The starting design is a nanobody modelled against bacterial ribose 5-phosphate isomerase B, with its CDR2 lying along the target's strands and its CDR3 against a helix.

Target sequence: MIISIGSDHAGFKHKEEIKEILNKMGHKVLDMGTDNNDSCDYSVFAIKVAENVAMRLSDRGVLVCNTGIGMSIAANKVKGCYAALVRNNKDAFVSRHHNNSNIICFGAERNNPDEIKQMLEIWLNEEFDKGRHERRINLIKSYENNHFIGGSDE

Starting nanobody: QVQLVESGGRLVQTGGSLRLSCAASGDTFGIYVMGWFRQAPGKEREFVAAINWDNGDTYYADSVAGRFTISRDNAKNTVALQMNSLKPEDTAIYYCAAASVSRGLKFRAYWGQGTQVTVSS

Structure prediction before any mutation:
Amino acid sequence: MIISIGSDHAGFKHKEEIKEILNKMGHKVLDMGTDNNDSCDYSVFAIKVAENVAMRLSDRGVLVCNTGIGMSIAANKVKGCYAALVRNNKDAFVSRHHNNSNIICFGAERNNPDEIKQMLEIWLNEEFDKGRHERRINLIKSYENNHFIGGSDE
Amino acid sequence: QVQLVESGGRLVQTGGSLRLSCAASGDTFGIYVMGWFRQAPGKEREFVAAINWDNGDTYYADSVAGRFTISRDNAKNTVALQMNSLKPEDTAIYYCAAASVSRGLKFRAYWGQGTQVTVSS
Repeated sequence: MIISIGSDHAGFKHKEEIKEILNKMGHKVLDMGTDNNDSCDYSVFAIKVAENVAMRLSDRGVLVCNTGIGMSIAANKVKGCYAALVRNNKDAFVSRHHNNSNIICFGAERNNPDEIKQMLEIWLNEEFDKGRHERRINLIKSYENNHFIGGSDE
Repeated sequence: QVQLVESGGRLVQTGGSLRLSCAASGDTFGIYVMGWFRQAPGKEREFVAAINWDNGDTYYADSVAGRFTISRDNAKNTVALQMNSLKPEDTAIYYCAAASVSRGLKFRAYWGQGTQVTVSS
């Protein structure tokens, strides 16, 4: 897959290691920055990655900041992006299987690169389960489009 | 505003070559990636190739890897797509695209009008 990646200064070293992990998995990585350890604004990189995913220039996105929280918030402002902040393998699995996430966010203070490698292996290979989960995601899509939010269970 | 204008689409024979060009004009300062997409009749628009404007790295869909080359022209804000070993399945409208962030953190995706490429048997 083509995967866009971004980080702020706190996530920079993790981002560089994740690029290598993804390349070894056979993915192509589109690096949106940052490109050094100098202090910078996480929202710029989150939105660049999310816009790439929304326009289908890349298949998935990976974002890293200190906690991952800010990255998740910023990326989710972009229509068509479903960013999941994950901290463990179960989060990575569920975010794909149930929530059809197309962007994954990590906290550099929360997970080391070996843990992130395991989570990425899960996240990149799990399929969306659909069924009732698809209907619930479609309510979010309807909200994004300013369509009427239809409130029935399946 | 950024305007993207493609050129170079035409009819070519299988195995032939073709070069597409895309010129970006207007407020181009904030462009950070440019690329090409294509849409065949009855199919969704699909990614073809991109170039990272900041570092020059290039990216290709698996279906065109080794046959197509994206490059920046010597002229500013122009990208080219060299298409070699063309196949009938490469027949599509080819769209230039750019992603930009401008002053005030306004993010925009821009699309050209498209140029038709037809590869005959």

All structures and binding effects here are computed predictions that only experiments could confirm. Numbering is sequential along each chain and follows no antibody scheme.

In CDR2, binder Y59 rests on target I2, K28, V29 and L30 and hydrogen-bonds to the V29 backbone, while binder N52 touches L30 and bonds to the D31 backbone. Binder V33, F37, F47 and A50 surround target L57, and framework E44 forms a salt bridge with target R56. In CDR1, Y32 lies against target M32 and K48. In CDR3, L105, F107 and A109 follow the target helix from V44 to M55.

Round 1 makes N52->R in the binder's CDR2, which is expected to reduce affinity. Asparagine fits against target L30 and the D31 backbone, but arginine leaves the complex without a reliable placement. The long, charged side chain may be hard to accommodate there.

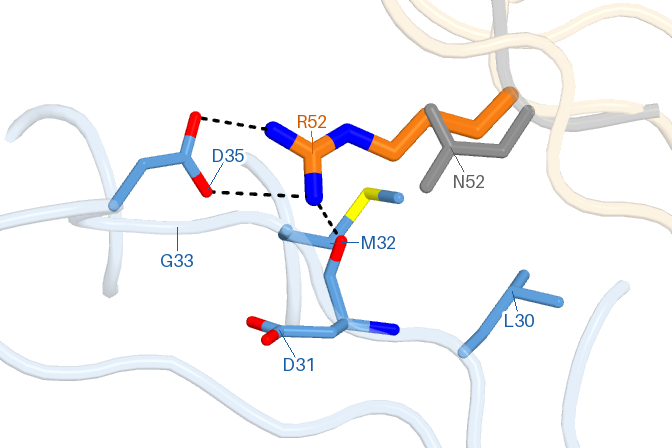
Binder N52->R near target L30, D31, M32 and D35, with the old side chain gray, the new one orange and target residues blue. Each close-up shows one of several predicted models, with close polar atoms joined by dashes; the text follows the consensus of the predictions, so the two can differ.

Round 2 tries N52->L on the same parent, and predicted affinity stays about level. Leucine gives up target L30 and the D31 bond to lean on M32. Elsewhere, binder Y32 gains a hydrogen bond to target N52, while binder F107 loses I47 and K48. The backbone bond appears replaceable, but with no net gain the parent stays.

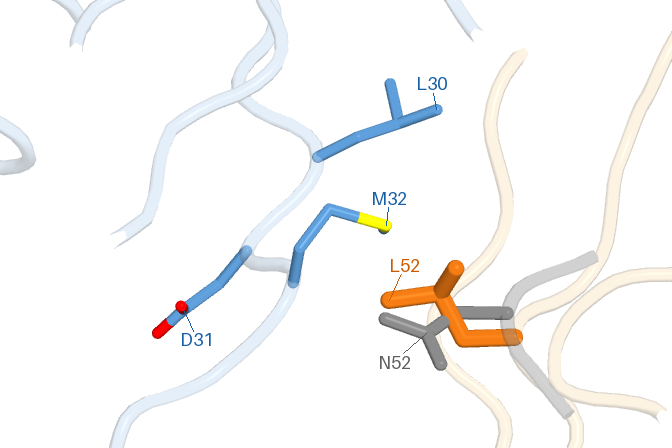
Binder N52->L beside target L30, D31 and M32.

In round 3, L105->I in CDR3 is expected to reduce affinity sharply. Leucine touches V44 on the target helix, whereas the isoleucine variant cannot be placed with confidence. Branching nearer the backbone may disturb the loop, though the contacts alone do not explain so large a loss.

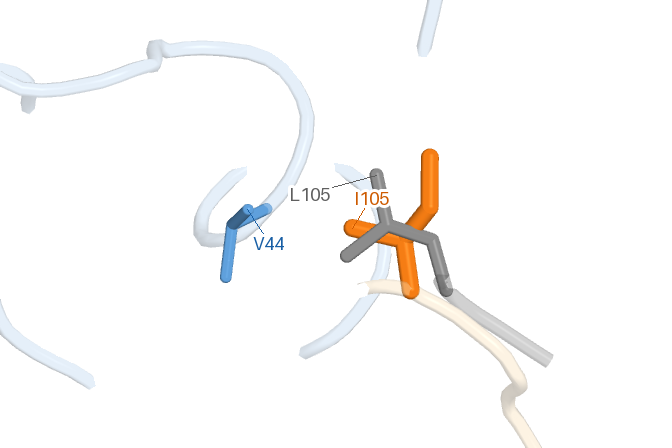
Binder L105->I next to target V44.

Round 4 introduces Y59->R in CDR2, and a large reduction in affinity is expected. Tyrosine covers target I2 and K28 to L30 while bonding to the V29 backbone. No dependable pose emerges with arginine, probably because a flexible cation replaces a flat ring on a largely nonpolar patch beside a lysine.

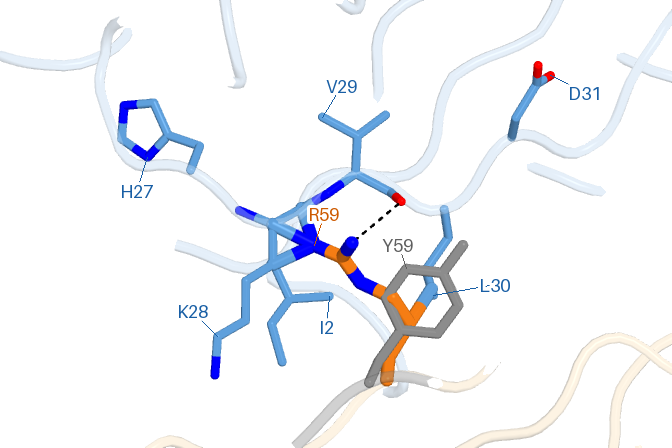
Binder Y59->R among target I2, K28, V29 and L30.

Round 5 pairs D54->Q in CDR2 with G104->R in CDR3, and together they are expected to enhance affinity. D54 only grazes target K48, and neither new side chain holds a lasting contact. Binder A50 also loses target L57, and F107 loses E51, so the contacts do not explain the gain. Altered charge or loop shape could contribute, but neither mutation can be credited alone. Both enter the new parent.

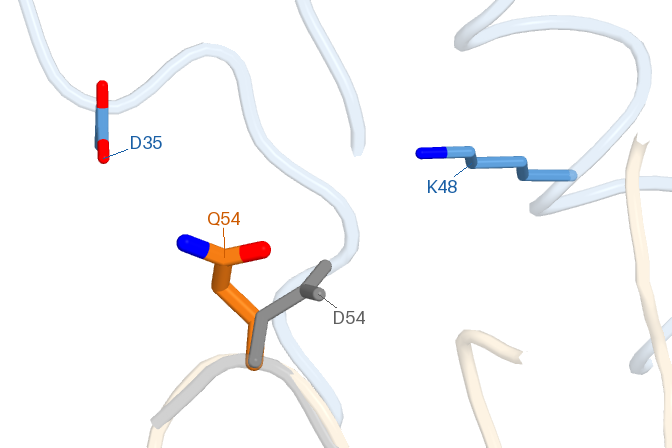
Binder D54->Q with target D35 and K48.

F107->I in CDR3, in round 6, is expected to reduce affinity. In this parent the phenylalanine sits on target V44 and I47. Isoleucine keeps both and also reaches K48 and E51, which suggests that shape matters more on this helix than touching additional residues.

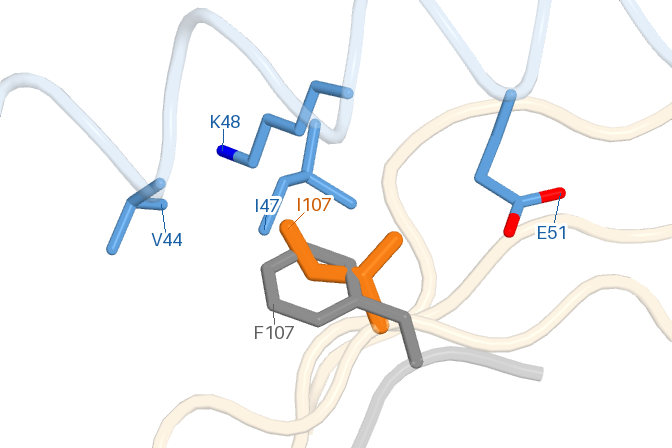
Binder F107->I against target V44, I47, K48 and E51.

Round 7 makes binder N52->Y, which is expected to reduce affinity greatly. The asparagine's fit against target L30 and D31 gives way to an uncertain pose. Since leucine was tolerated, the ring's bulk is a likelier cause than the missing hydrogen bond.

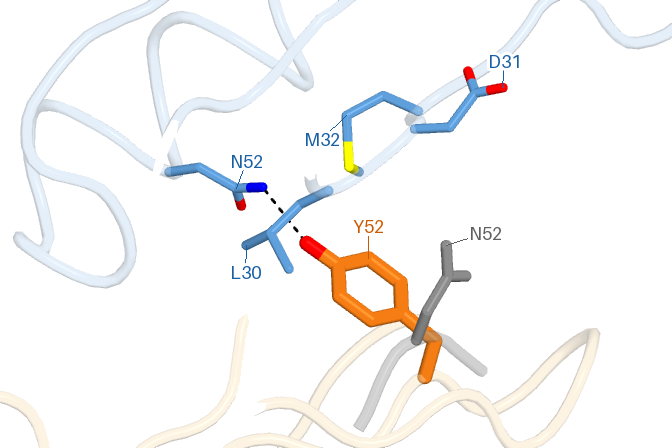
Binder N52->Y near target L30, D31, M32 and N52.

Round 8 combines Y32->D in CDR1 with A98->W in CDR3, and the pair is expected to reduce affinity severely. In the parent, Y32 lies on target M32 and K48 and A98 just brushes M55, but the variant has no trustworthy placement. Lost aromatic packing, crowding by tryptophan or both could be responsible.

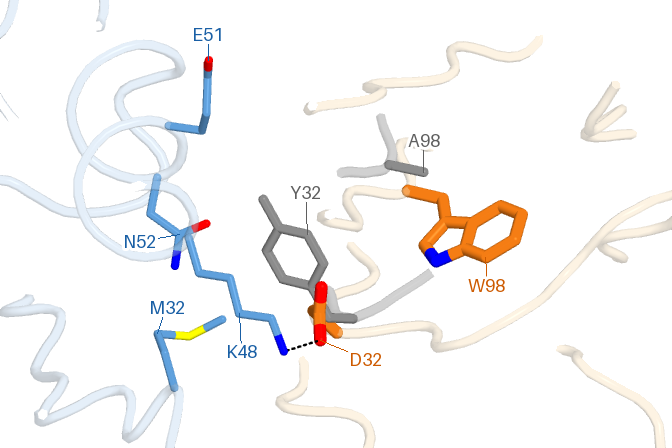
Binder Y32->D and A98->W, with target M32, K48, E51 and N52.

In round 9, Y32->Q alone is expected to reduce affinity steeply. The ring's contacts with target M32 and K48 again give way to an unreliable pose. Even an uncharged polar replacement fares badly, suggesting that the methionine and the lysine's hydrocarbon stem need a broad face to rest against.

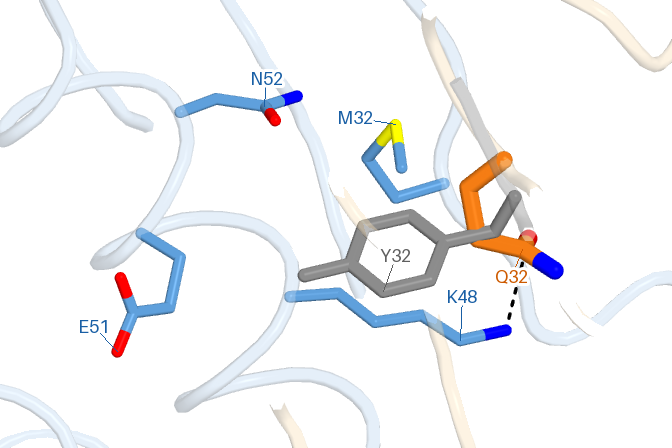
Binder Y32->Q facing target M32, K48, E51 and N52.

Round 10 brings A109->W in CDR3, which is expected to enhance affinity substantially. Alanine touches only target M55. Tryptophan keeps that contact and adds a hydrogen bond to target E51, plausibly because the indole offers both a wide surface for methionine and an NH donor for glutamate. Nearby, binder V33 shifts from target L57 to M32, A50 regains L57, and F37 loses R56 and L57. W109 is carried forward.

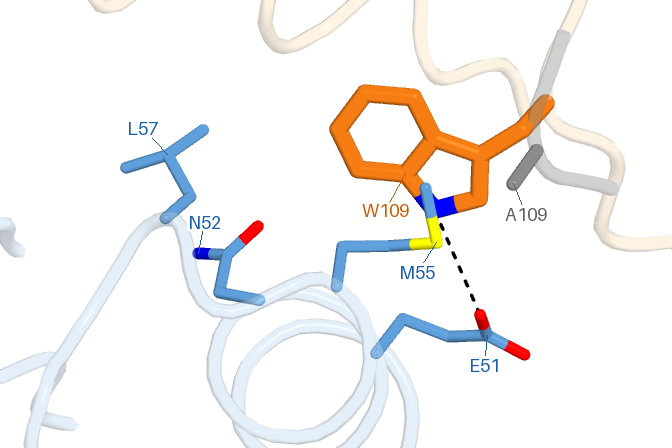
Binder A109->W beside target E51, N52, M55 and L57.

Reduced affinity is expected from Y59->L in round 11. Leucine still touches target I2, K28 and L30, but loses both the packing and the backbone hydrogen bond at V29. Hydrophobic contact seems to supply only part of what tyrosine offers this strand.

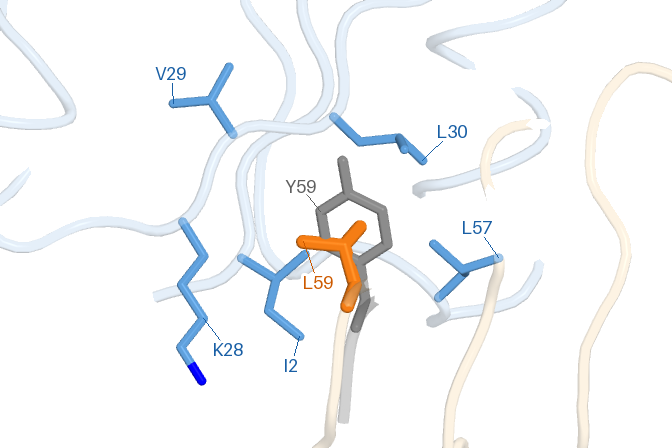
Binder Y59->L with target I2, K28, V29, L30 and L57.

Round 12 joins T58->A in CDR2 with F107->L in CDR3, leaving expected affinity essentially unchanged. Alanine drops the threonine's faint contact with target K28, while leucine keeps target I47 and trades V44 for K48. The pair seems tolerated, but neither mutation is kept.

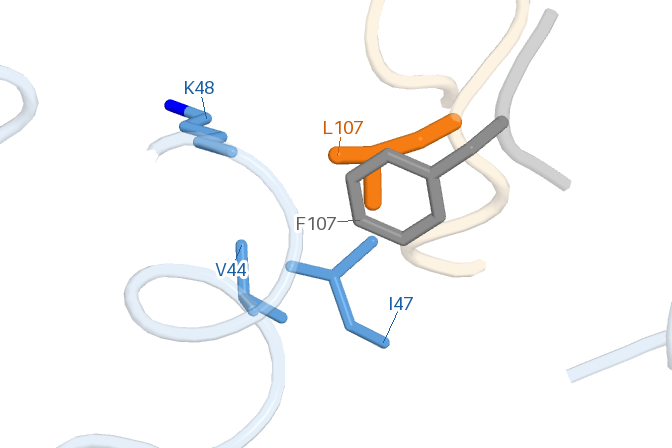
Binder F107->L against target V44, I47 and K48.

In round 13, F107->W is expected to reduce affinity markedly. Tryptophan retains target V44 and I47 and adds K48, so the contacts do not account for the loss. The larger ring may strain the way CDR3 lies on the helix.

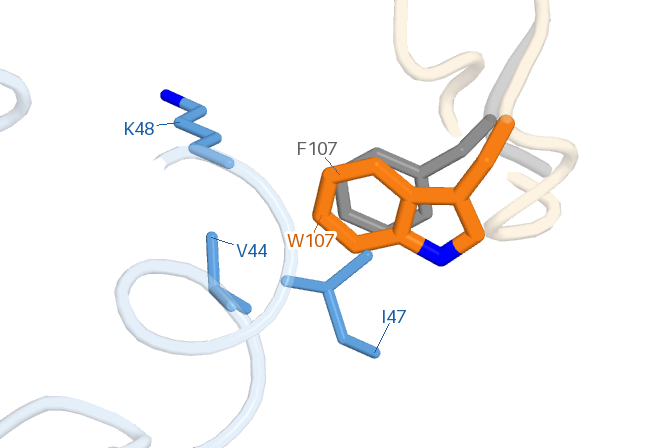
Binder F107->W against target V44, I47 and K48.

Round 14 tests F107->L by itself, with little change in predicted affinity. Leucine again moves from target V44 and I47 to I47 and K48, and binder W109 gains packing against E51 and L57. Aromaticity thus seems optional at 107, although isoleucine's branching and tryptophan's size both suit it poorly. The parent keeps phenylalanine.

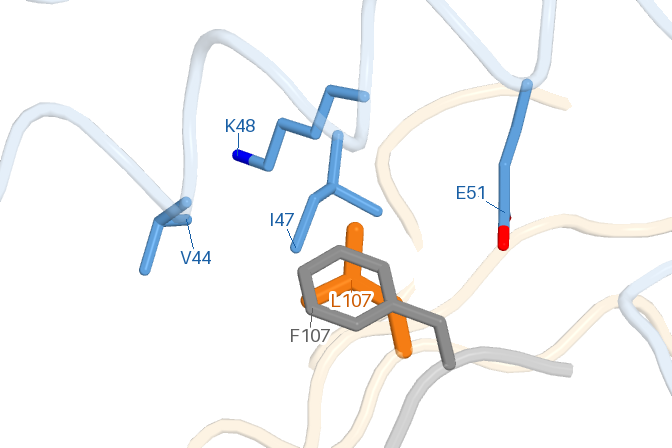
Binder F107->L near target V44, I47, K48 and E51.

Round 15 makes Y32->W in CDR1, which is expected to enhance affinity. Tryptophan preserves the contacts with target M32 and K48, extends to E51 and hydrogen-bonds to target N52. Binder V33 moves back from M32 to L57. The larger ring probably keeps the flat face that glutamine lacked while reaching further along the helix. This variant becomes the parent.

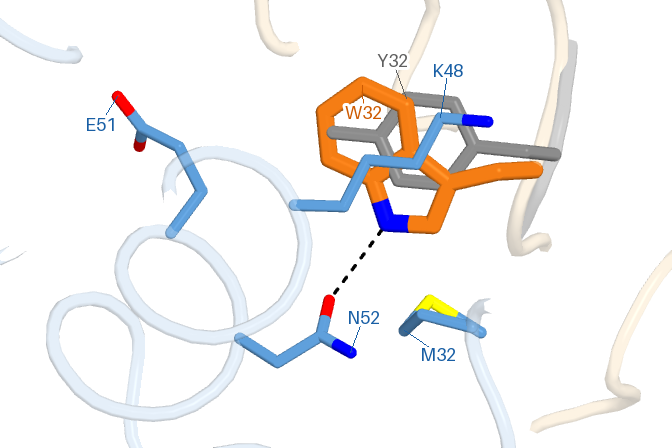
Binder Y32->W among target M32, K48, E51 and N52.

Round 16 changes CDR2 with N52->D and Y59->L, a combination expected to reduce affinity. Aspartate only skims target L30, D31 and M32 and loses the backbone bond, perhaps because it lacks the amide donor and brings a negative charge near D31. Leucine keeps target K28 and L30 and picks up L57, but loses I2 and V29. Y59->L was already unfavorable alone, so the aspartate's share is unclear.

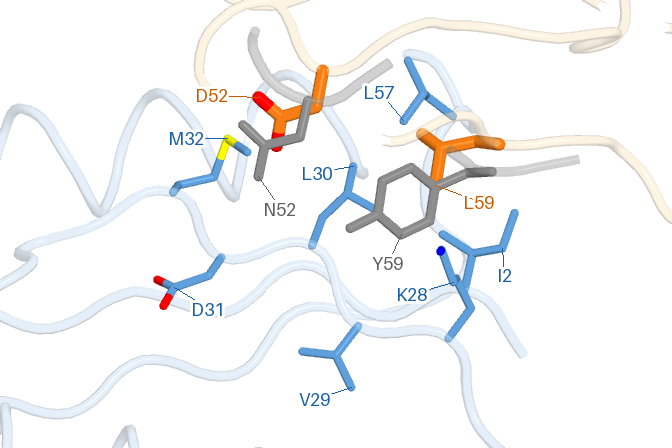
Binder N52->D and Y59->L, with target I2, K28 to M32, and L57.

In round 17, binder N52->F is expected to reduce affinity heavily. Where asparagine meets target L30 and the D31 backbone, phenylalanine yields no convincing pose. This echoes the tyrosine result and suggests too little room for a ring.

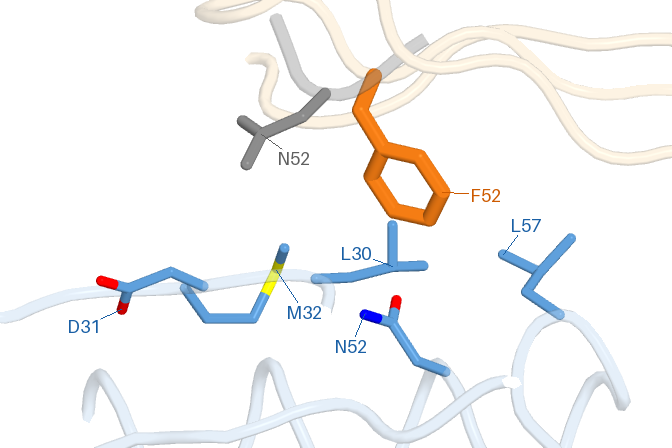
Binder N52->F near target L30, D31, M32 and L57.

The best design is the parent from round 15, carrying Y32->W, D54->Q, G104->R and A109->W. Its interface is confidently modelled, and the mutations together are expected to enhance affinity greatly over the start.

Final nanobody: QVQLVESGGRLVQTGGSLRLSCAASGDTFGIWVMGWFRQAPGKEREFVAAINWQNGDTYYADSVAGRFTISRDNAKNTVALQMNSLKPEDTAIYYCAAASVSRRLKFRWYWGQGTQVTVSS

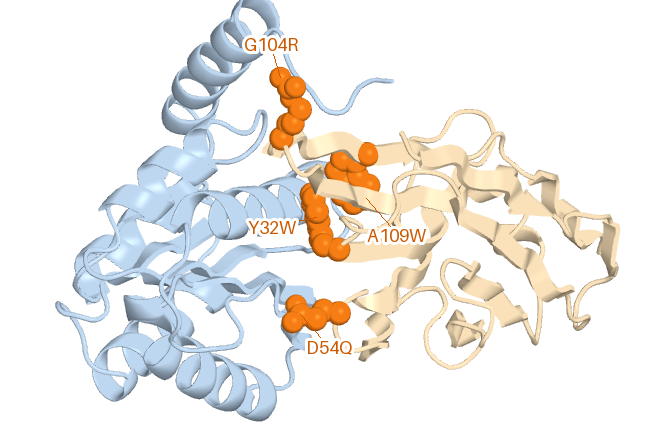
The whole final complex, with the target pale blue, the binder pale orange and side chains that differ from the start as orange spheres.

Against this target, the predictions favor aromatic side chains that can both pack and hydrogen-bond at binder positions 32, 59 and 109. Tryptophan at 32 spans target M32, K48, E51 and N52, tryptophan at 109 covers M55 and bonds to E51, and tyrosine at 59 lies across the strands and bonds to the V29 backbone. Q54 and R104 are favored as a pair, for reasons the contacts leave open. The nonpolar cluster around target L57 and the salt bridge from binder E44 to R56 complete the modelled interface, though neither is tested by mutation.

Elsewhere the predictions favor moderate size and a particular shape: asparagine or leucine at binder 52, leucine over isoleucine at 105, and phenylalanine or leucine at 107. They argue against aromatic rings or arginine at 52, isoleucine or tryptophan at 107, a smaller polar residue at 32, and trading the tyrosine at 59 for leucine or arginine.